# Editing a minibinder against a Spirochaetota cupin

The target is a cupin type-2 domain-containing protein from Spirochaetota, possibly a single domain of a longer chain. The binder is a helical miniprotein of 68 residues.

Target sequence: MDYSINENDVPWTPHPTGLDGVEMKKLRSKENGTFQESIALVKIERGALVPSHIHQKEDDNLYILAGSGKMKVADKLYELKKGVQITVPAGIQHEIFDITEELLIYDVFAPGTF

Starting binder: SERDRREALRILRVLAEAREEAEDPEIRRRIEELMAKFERALRNGEAPDPDNTMEFWMLIDEVYGAPV

This is the structural model for those sequences.
Amino acid sequence: MDYSINENDVPWTPHPTGLDGVEMKKLRSKENGTFQESIALVKIERGALVPSHIHQKEDDNLYILAGSGKMKVADKLYELKKGVQITVPAGIQHEIFDITEELLIYDVFAPGTF
Amino acid sequence: SERDRREALRILRVLAEAREEAEDPEIRRRIEELMAKFERALRNGEAPDPDNTMEFWMLIDEVYGAPV
């Protein structure tokens, strides 16, 4: 098992929902022996929308590496920019919108989902 | 709207692929039921119902795990 991965060796792939302007890189997943959590990079183009949704069983932990946008979590509104961290607990509705600069997100799901 | 039509077509394409990947018969049944709802909306020129869009995300999350 290789304990290190360089994101430059991982291709961008379409988001599983097929959302336009949303791509991901799986850094840690079942495919490389990671089962207790799942880790991805997510890239969201300027002007894209991630519609309101939930994850039933997983906490969704986002850390903003770059870009600008907004995120609604339940009834609360947050500005997204470099350094912002958001934890969306399982079952909590959230949406990402008003993306004025492409977002790059370090995204950790616990428990693992992919 | 044309945006609504494109969204429904995208969702139907993704659901069809997910149906083939889902191992749980109950998940496959839920996918098929949801596909019928989006097909009806498309035929009738209607915007997708937000409740059905929510179910779509939940099913894709169940089959694949969906980031964000």

The site on the target includes the loop from H15 to L19, a longer loop from L49 to E58, and the terminal T113 and F114. Its strands contribute M24, V42, H94, D107 and F109, among others. The binder meets this surface with helix 1, helix 3 and its C-terminal tail.

All structures and binding outcomes here are computational predictions, not measurements. Every edit is to the binder, and each variant is built on and compared with the incumbent, the best design so far.

## Variant 1: P67L

P67L is predicted to weaken binding. The binder's tail proline lies against target H15, P16, M24, V42 and F109. Leucine keeps the backbone hydrogen bond to H15 and reaches F114, but leaves P16, V42 and F109. Binder A66 gains contacts with H55, F109 and T113, while binder V68 loses I96. The longer side chain may fit this recess less well, and the starting design remains the incumbent.

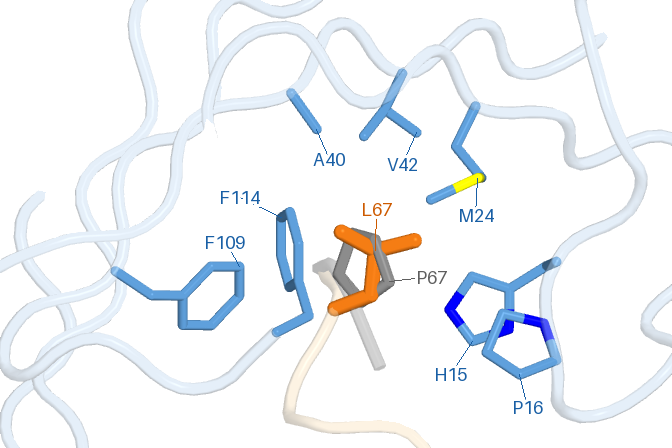
P67L near target H15, P16, M24, V42, F109 and F114, with the old side chain in gray, the new one in orange and target residues in blue. Only one of the repeated predictions is pictured each time, with dashes for its possible hydrogen bonds; the text goes by what most predictions agree on, which may be fewer bonds.

## Variant 2: M58F/Y64R

Together, M58F and Y64R, both in helix 3, are predicted to strengthen binding. Phenylalanine covers target I54 and Q56 as methionine did, but with a more rigid side chain. Arginine retains the tyrosine's contact with target P16 and adds a hydrogen bond to its backbone. Binder M54 loses target Q93. Either edit could account for the gain, and both are carried forward in the new incumbent.

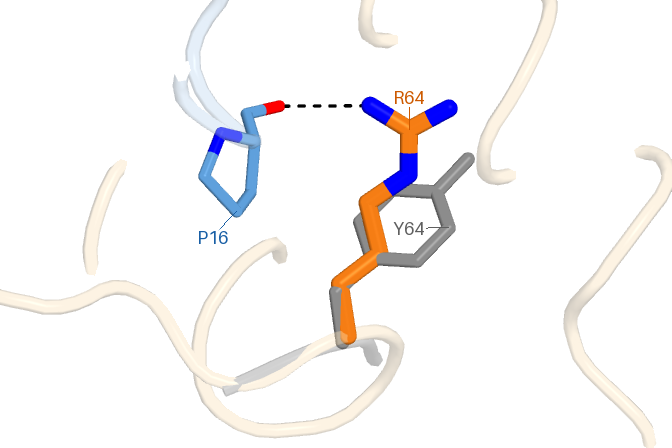
Y64R beside target P16.

## Variant 3: F56L

F56L is predicted to weaken binding sharply. The helix 3 phenylalanine rests against target T17, which leucine hardly reaches. Binder R10 also loses its hydrogen bond to the T17 backbone and its contact with L19, forming a salt bridge with target D20 instead, and binder F58 leaves I54. The ring may therefore help hold neighboring contacts in place. F56 stays.

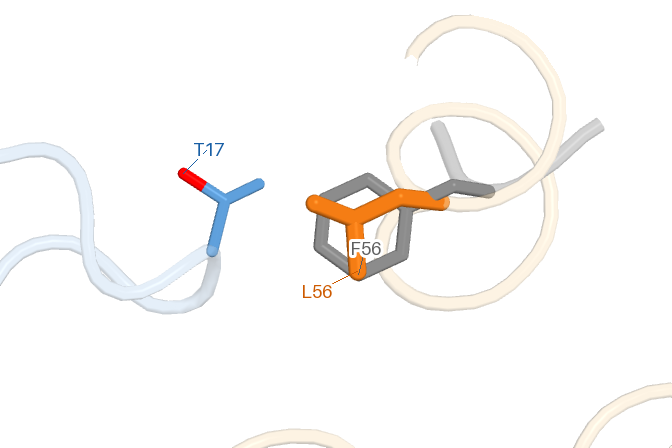
F56L beside target T17.

## Variant 4: I60D

With I60D, predicted binding is much weaker. Isoleucine in helix 3 gives target P16 and T17 a nonpolar surface to lie against, whereas aspartate only grazes them. Binder P67 also trades target H15 for F114. A short, charged side chain probably costs both hydrophobic contact and hydration here, so the edit is dropped.

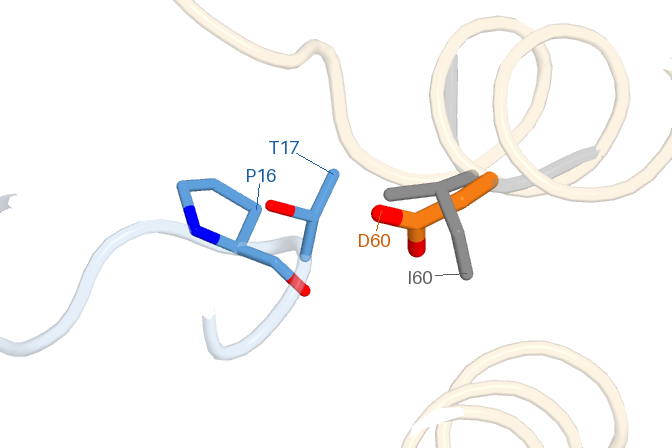
I60D beside target P16 and T17.

## Variant 5: R10D/A66V

The pair R10D/A66V is predicted to weaken binding. In helix 1, arginine hydrogen-bonds to the target's T17 backbone and lies along G18 and L19. Aspartate does neither and brings a negative charge close to target D20. In the tail, valine touches target H55 where alanine touched P16, and the salt bridge from binder E62 to target K57 is lost. Charge repulsion is plausible, but the edits are not separated, and neither is kept.

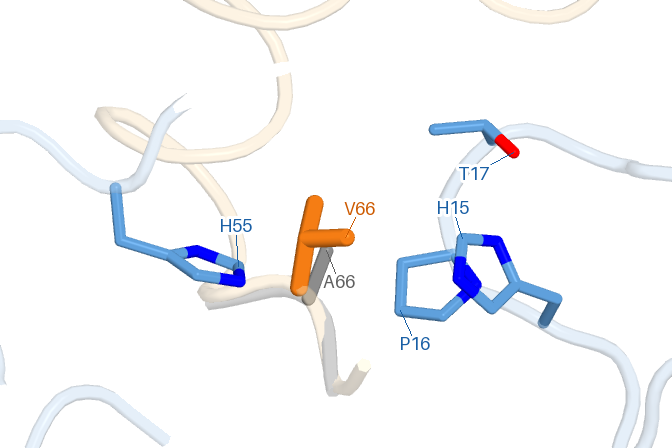
A66V among target H15, P16, T17 and H55.

## Variant 6: V14N

A large loss of binding is predicted for V14N. The helix 1 valine touches target T17, and asparagine keeps that contact while adding a hydrogen bond to the T17 backbone. The contacts alone do not explain the result. Asparagine may pay more to shed water than the bond returns, or suit the helix poorly. V14 is retained.

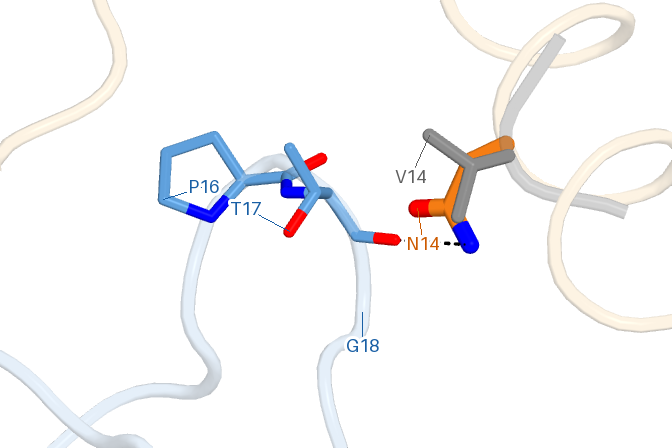
V14N beside target P16, T17 and G18.

## Variant 7: G65L

G65L is predicted to weaken binding substantially. The glycine begins the binder's tail and only skims target P16, T113 and F114; leucine likewise makes no firm contact. The interface offers little explanation, but glycine can adopt backbone angles that leucine disfavors, and the turn out of helix 3 may need them. The incumbent stands.

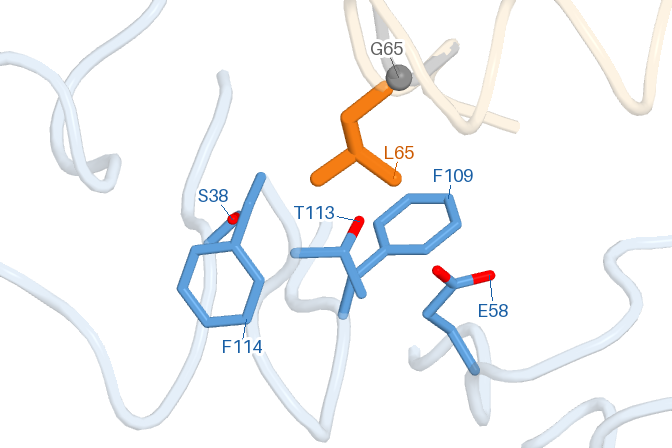
G65L near target E58, F109, T113 and F114.

## Variant 8: D61P

Predicted binding weakens greatly with D61P. Aspartate hydrogen-bonds to target H55, although it sits near the like-charged target E58. Proline makes no lasting target contact and, lacking an amide hydrogen, probably distorts helix 3. Binder A66 and W57 gain contacts, but P67 loses target M24 and its backbone bond to H15. The edit is discarded.

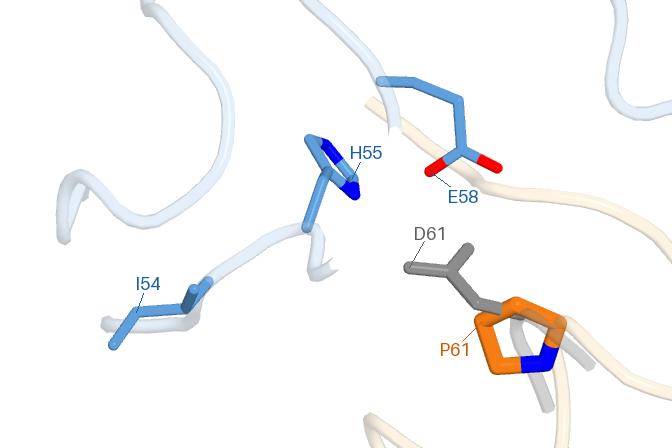
D61P near target I54, H55 and E58.

## Variant 9: R10N/W57Y

R10N/W57Y is predicted to weaken binding by a wide margin. Asparagine falls short of the arginine's hold on target T17 to L19. In helix 3, the tryptophan bridges the two main target loops; tyrosine keeps T17, L19 and H53 and gains P51, but loses H15 and V50. The salt bridge between binder E62 and target K57 also goes. Both smaller side chains may contribute, and neither is carried forward.

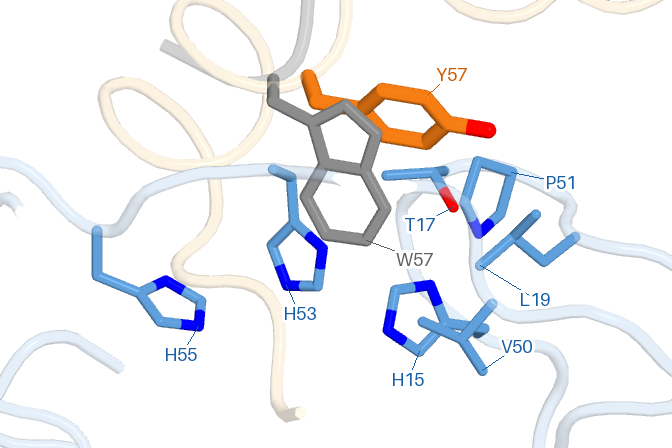
W57Y among target H15, T17, L19, V50, P51 and H53.

## Variant 10: P67S

P67S is predicted to leave binding about the same. Serine stays against target H15, P16 and M24, hydrogen-bonds to H15 and gains a backbone bond to H55, but gives up V42 and F109. Binder A66 picks up H55, F109 and T113, while binder V68 loses V50 and its bond to H53. Gains and losses appear to cancel, and the incumbent keeps its proline.

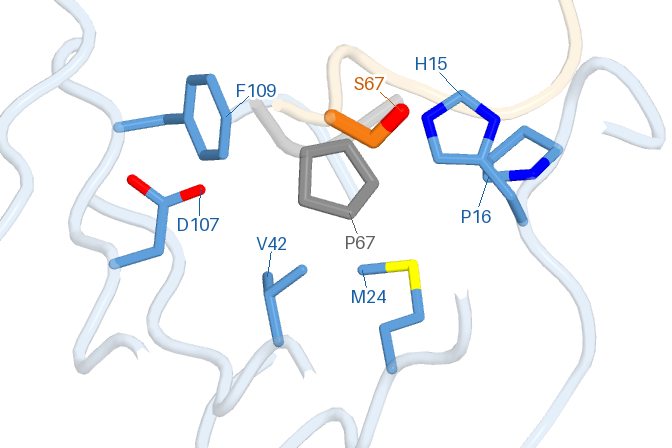
P67S among target H15, P16, M24, V42 and F109.

## Variant 11: V14L/R64Q

For V14L/R64Q, the prediction is much weaker binding. Leucine touches target T17 as valine did. Glutamine loses the arginine's hydrogen bond to the target's P16 backbone and only brushes that residue. Binder R10 also leaves L19, and binder M54 leaves H53. The missing bond is a candidate cause, but extra bulk at position 14 could matter too. Both edits are dropped.

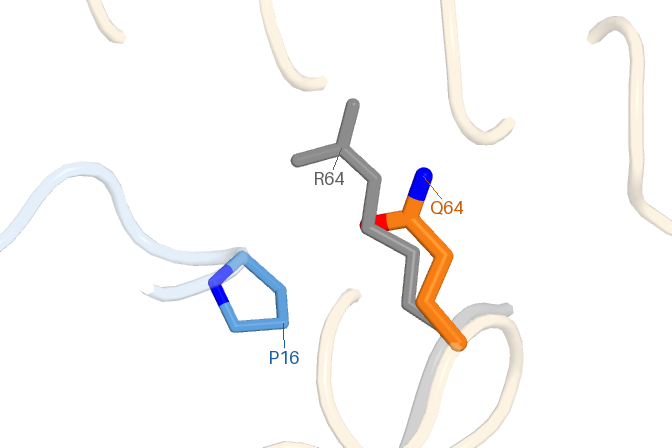
R64Q beside target P16.

## Variant 12: V14K

V14K is predicted to weaken binding. Lysine keeps the valine's contact with target T17 and extends to G18, so lost contacts are not the explanation. Taken with V14N, this suggests that the position prefers a compact nonpolar side chain to a polar or charged one. Valine stays.

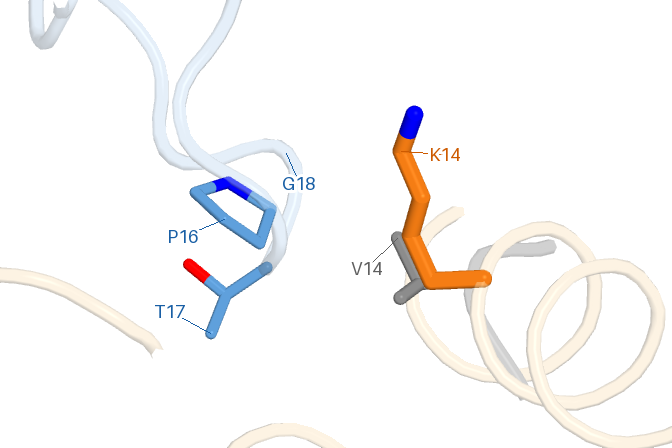
V14K beside target P16, T17 and G18.

## Variant 13: P67V

P67V is predicted to strengthen binding. Valine keeps target H15, P16 and M24, along with the backbone bond to H15, and exchanges V42 and F109 for F114. Binder A66 gains H55, F109 and a backbone bond to T113, while binder V68 loses I96.

Leucine caused much the same rearrangement with the opposite outcome, so the A66 contacts alone cannot explain the gain. Valine may be the right size to reach F114 while holding P16, since leucine managed only the former and serine only the latter. The new incumbent carries M58F/Y64R/P67V.

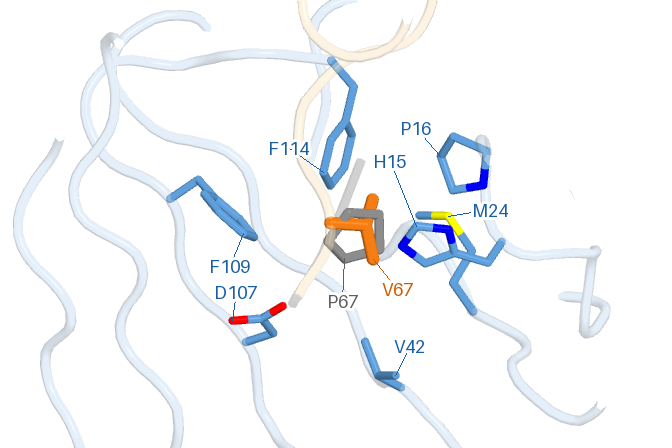
P67V among target H15, P16, M24, V42, F109 and F114.

## Variant 14: F56R

F56R is predicted to weaken binding severely. Arginine replaces the ring's nonpolar contact with target T17 by a hydrogen bond to its backbone. Binder R10 meanwhile loses its own bond to T17 and its contacts with G18 and L19. As with leucine, removing the ring disturbs R10, which supports the idea that F56 organizes this patch. The edit is not kept.

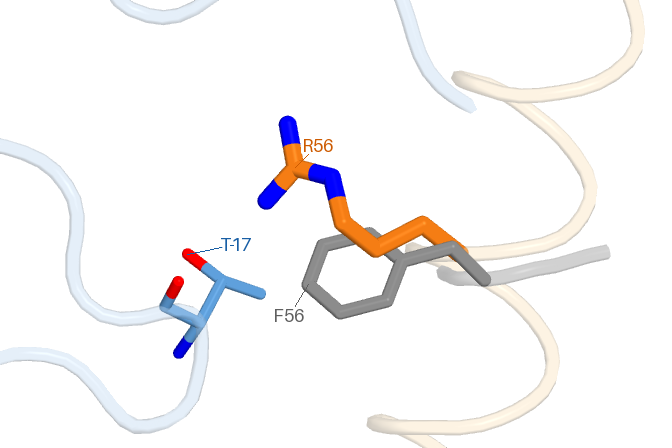
F56R beside target T17.

## Variant 15: W57S

Weaker binding is predicted for W57S. In this incumbent, tryptophan spans target H15, T17, L19, H53 and H55. Serine gives up all of these for a hydrogen bond to the target's I54 backbone, which seems too little to replace the broad indole surface. W57 stays.

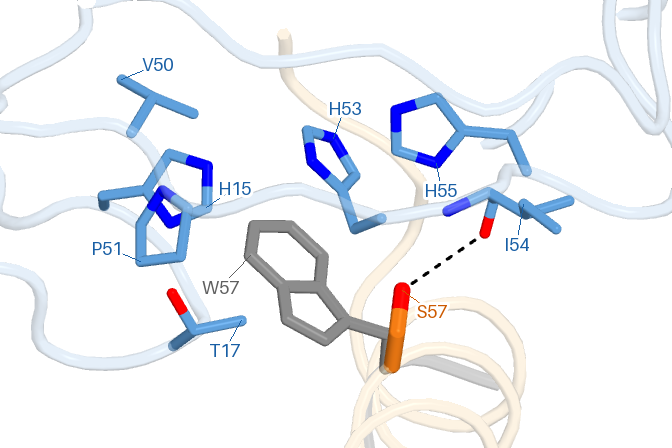
W57S near target H15, T17, H53, I54 and H55.

## Variant 16: D61H

D61H brings a large predicted weakening of binding. Histidine still touches target H55 and removes the negative charge near target E58, but it loses the hydrogen bond. Binder W57 leaves H55, and binder M54 and F58 both leave I54. Proline also lacked this bond, so it may be worth more than the nearby repulsion costs. D61 is retained.

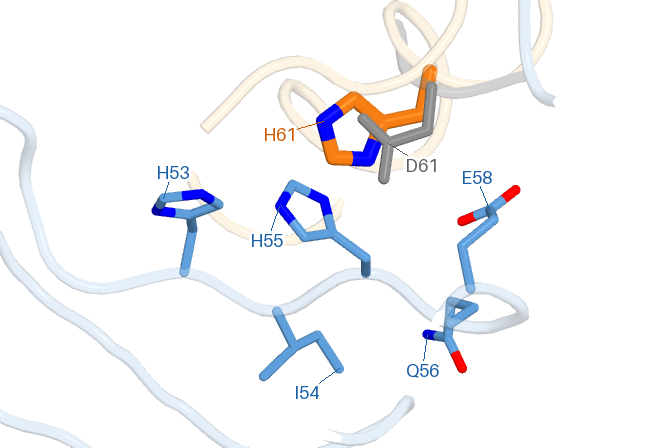
D61H near target I54, H55 and E58.

## Variant 17: W57Q

W57Q is predicted to weaken binding. Of the tryptophan's target partners, glutamine keeps only H53. Binder D61 loses its close packing with target H55, and binder V68 loses its backbone bond to the same residue. Like serine, glutamine appears unable to bridge the loops, and the incumbent is unchanged.

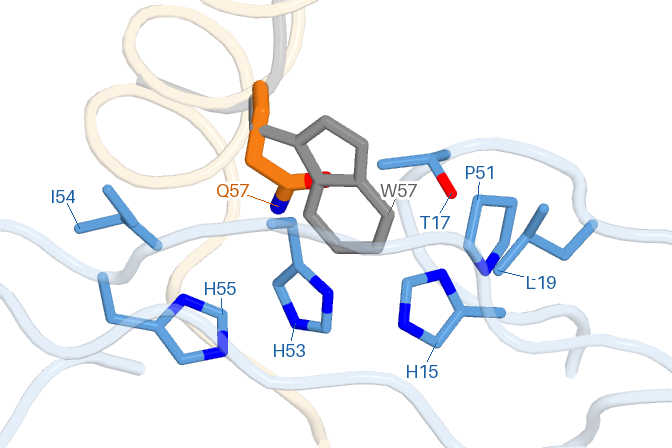
W57Q near target H15, T17, L19, H53 and H55.

## The best design and what the target wants

Variant 13, carrying M58F/Y64R/P67V, is the best overall. Its modelled interface is confident, and it is predicted to bind far more strongly than the starting design.

Final binder: SERDRREALRILRVLAEAREEAEDPEIRRRIEELMAKFERALRNGEAPDPDNTMEFWFLIDEVRGAVV

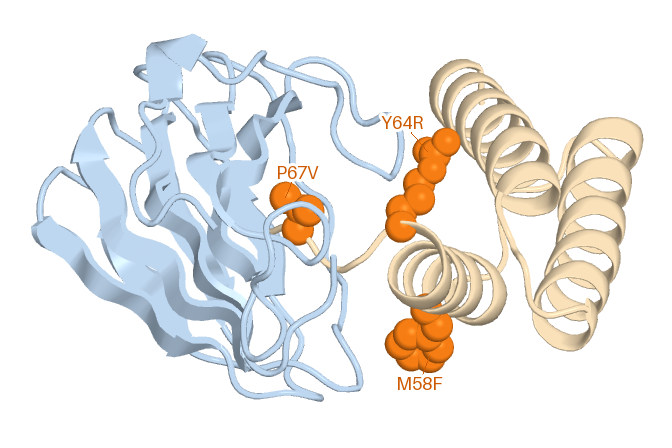
The final complex, with the target in pale blue, the binder in pale orange and the M58F, Y64R and P67V side chains as orange spheres.

Around target P16 and T17, the predictions favor nonpolar cover from the binder: compact V14, aromatic F56 and branched I60. Binder R10 and R64 flank this patch, with long side chains that hydrogen-bond to the target loop's backbone, although neither was edited alone.

At the longer target loop, they favor the broad ring of binder W57, which bridges to the first loop, and D61 as a hydrogen-bond partner for target H55. Binder F58 covers I54 and Q56, with a benefit inseparable from Y64R, and binder E62 pairs with K57.

In the binder's tail, the predictions favor glycine at 65 and a small, branched hydrophobe at 67. The unedited V68 lies against target V42 and V50, with backbone bonds to H53, H55, H94 and D107.

They disfavor leucine at 65 or 67, proline or histidine at 61, and probably a negative charge near target D20. They also disfavor trading nonpolar contact for a hydrogen bond: polar replacements at 14, 56 and 57 each formed a new bond and were still predicted to weaken binding.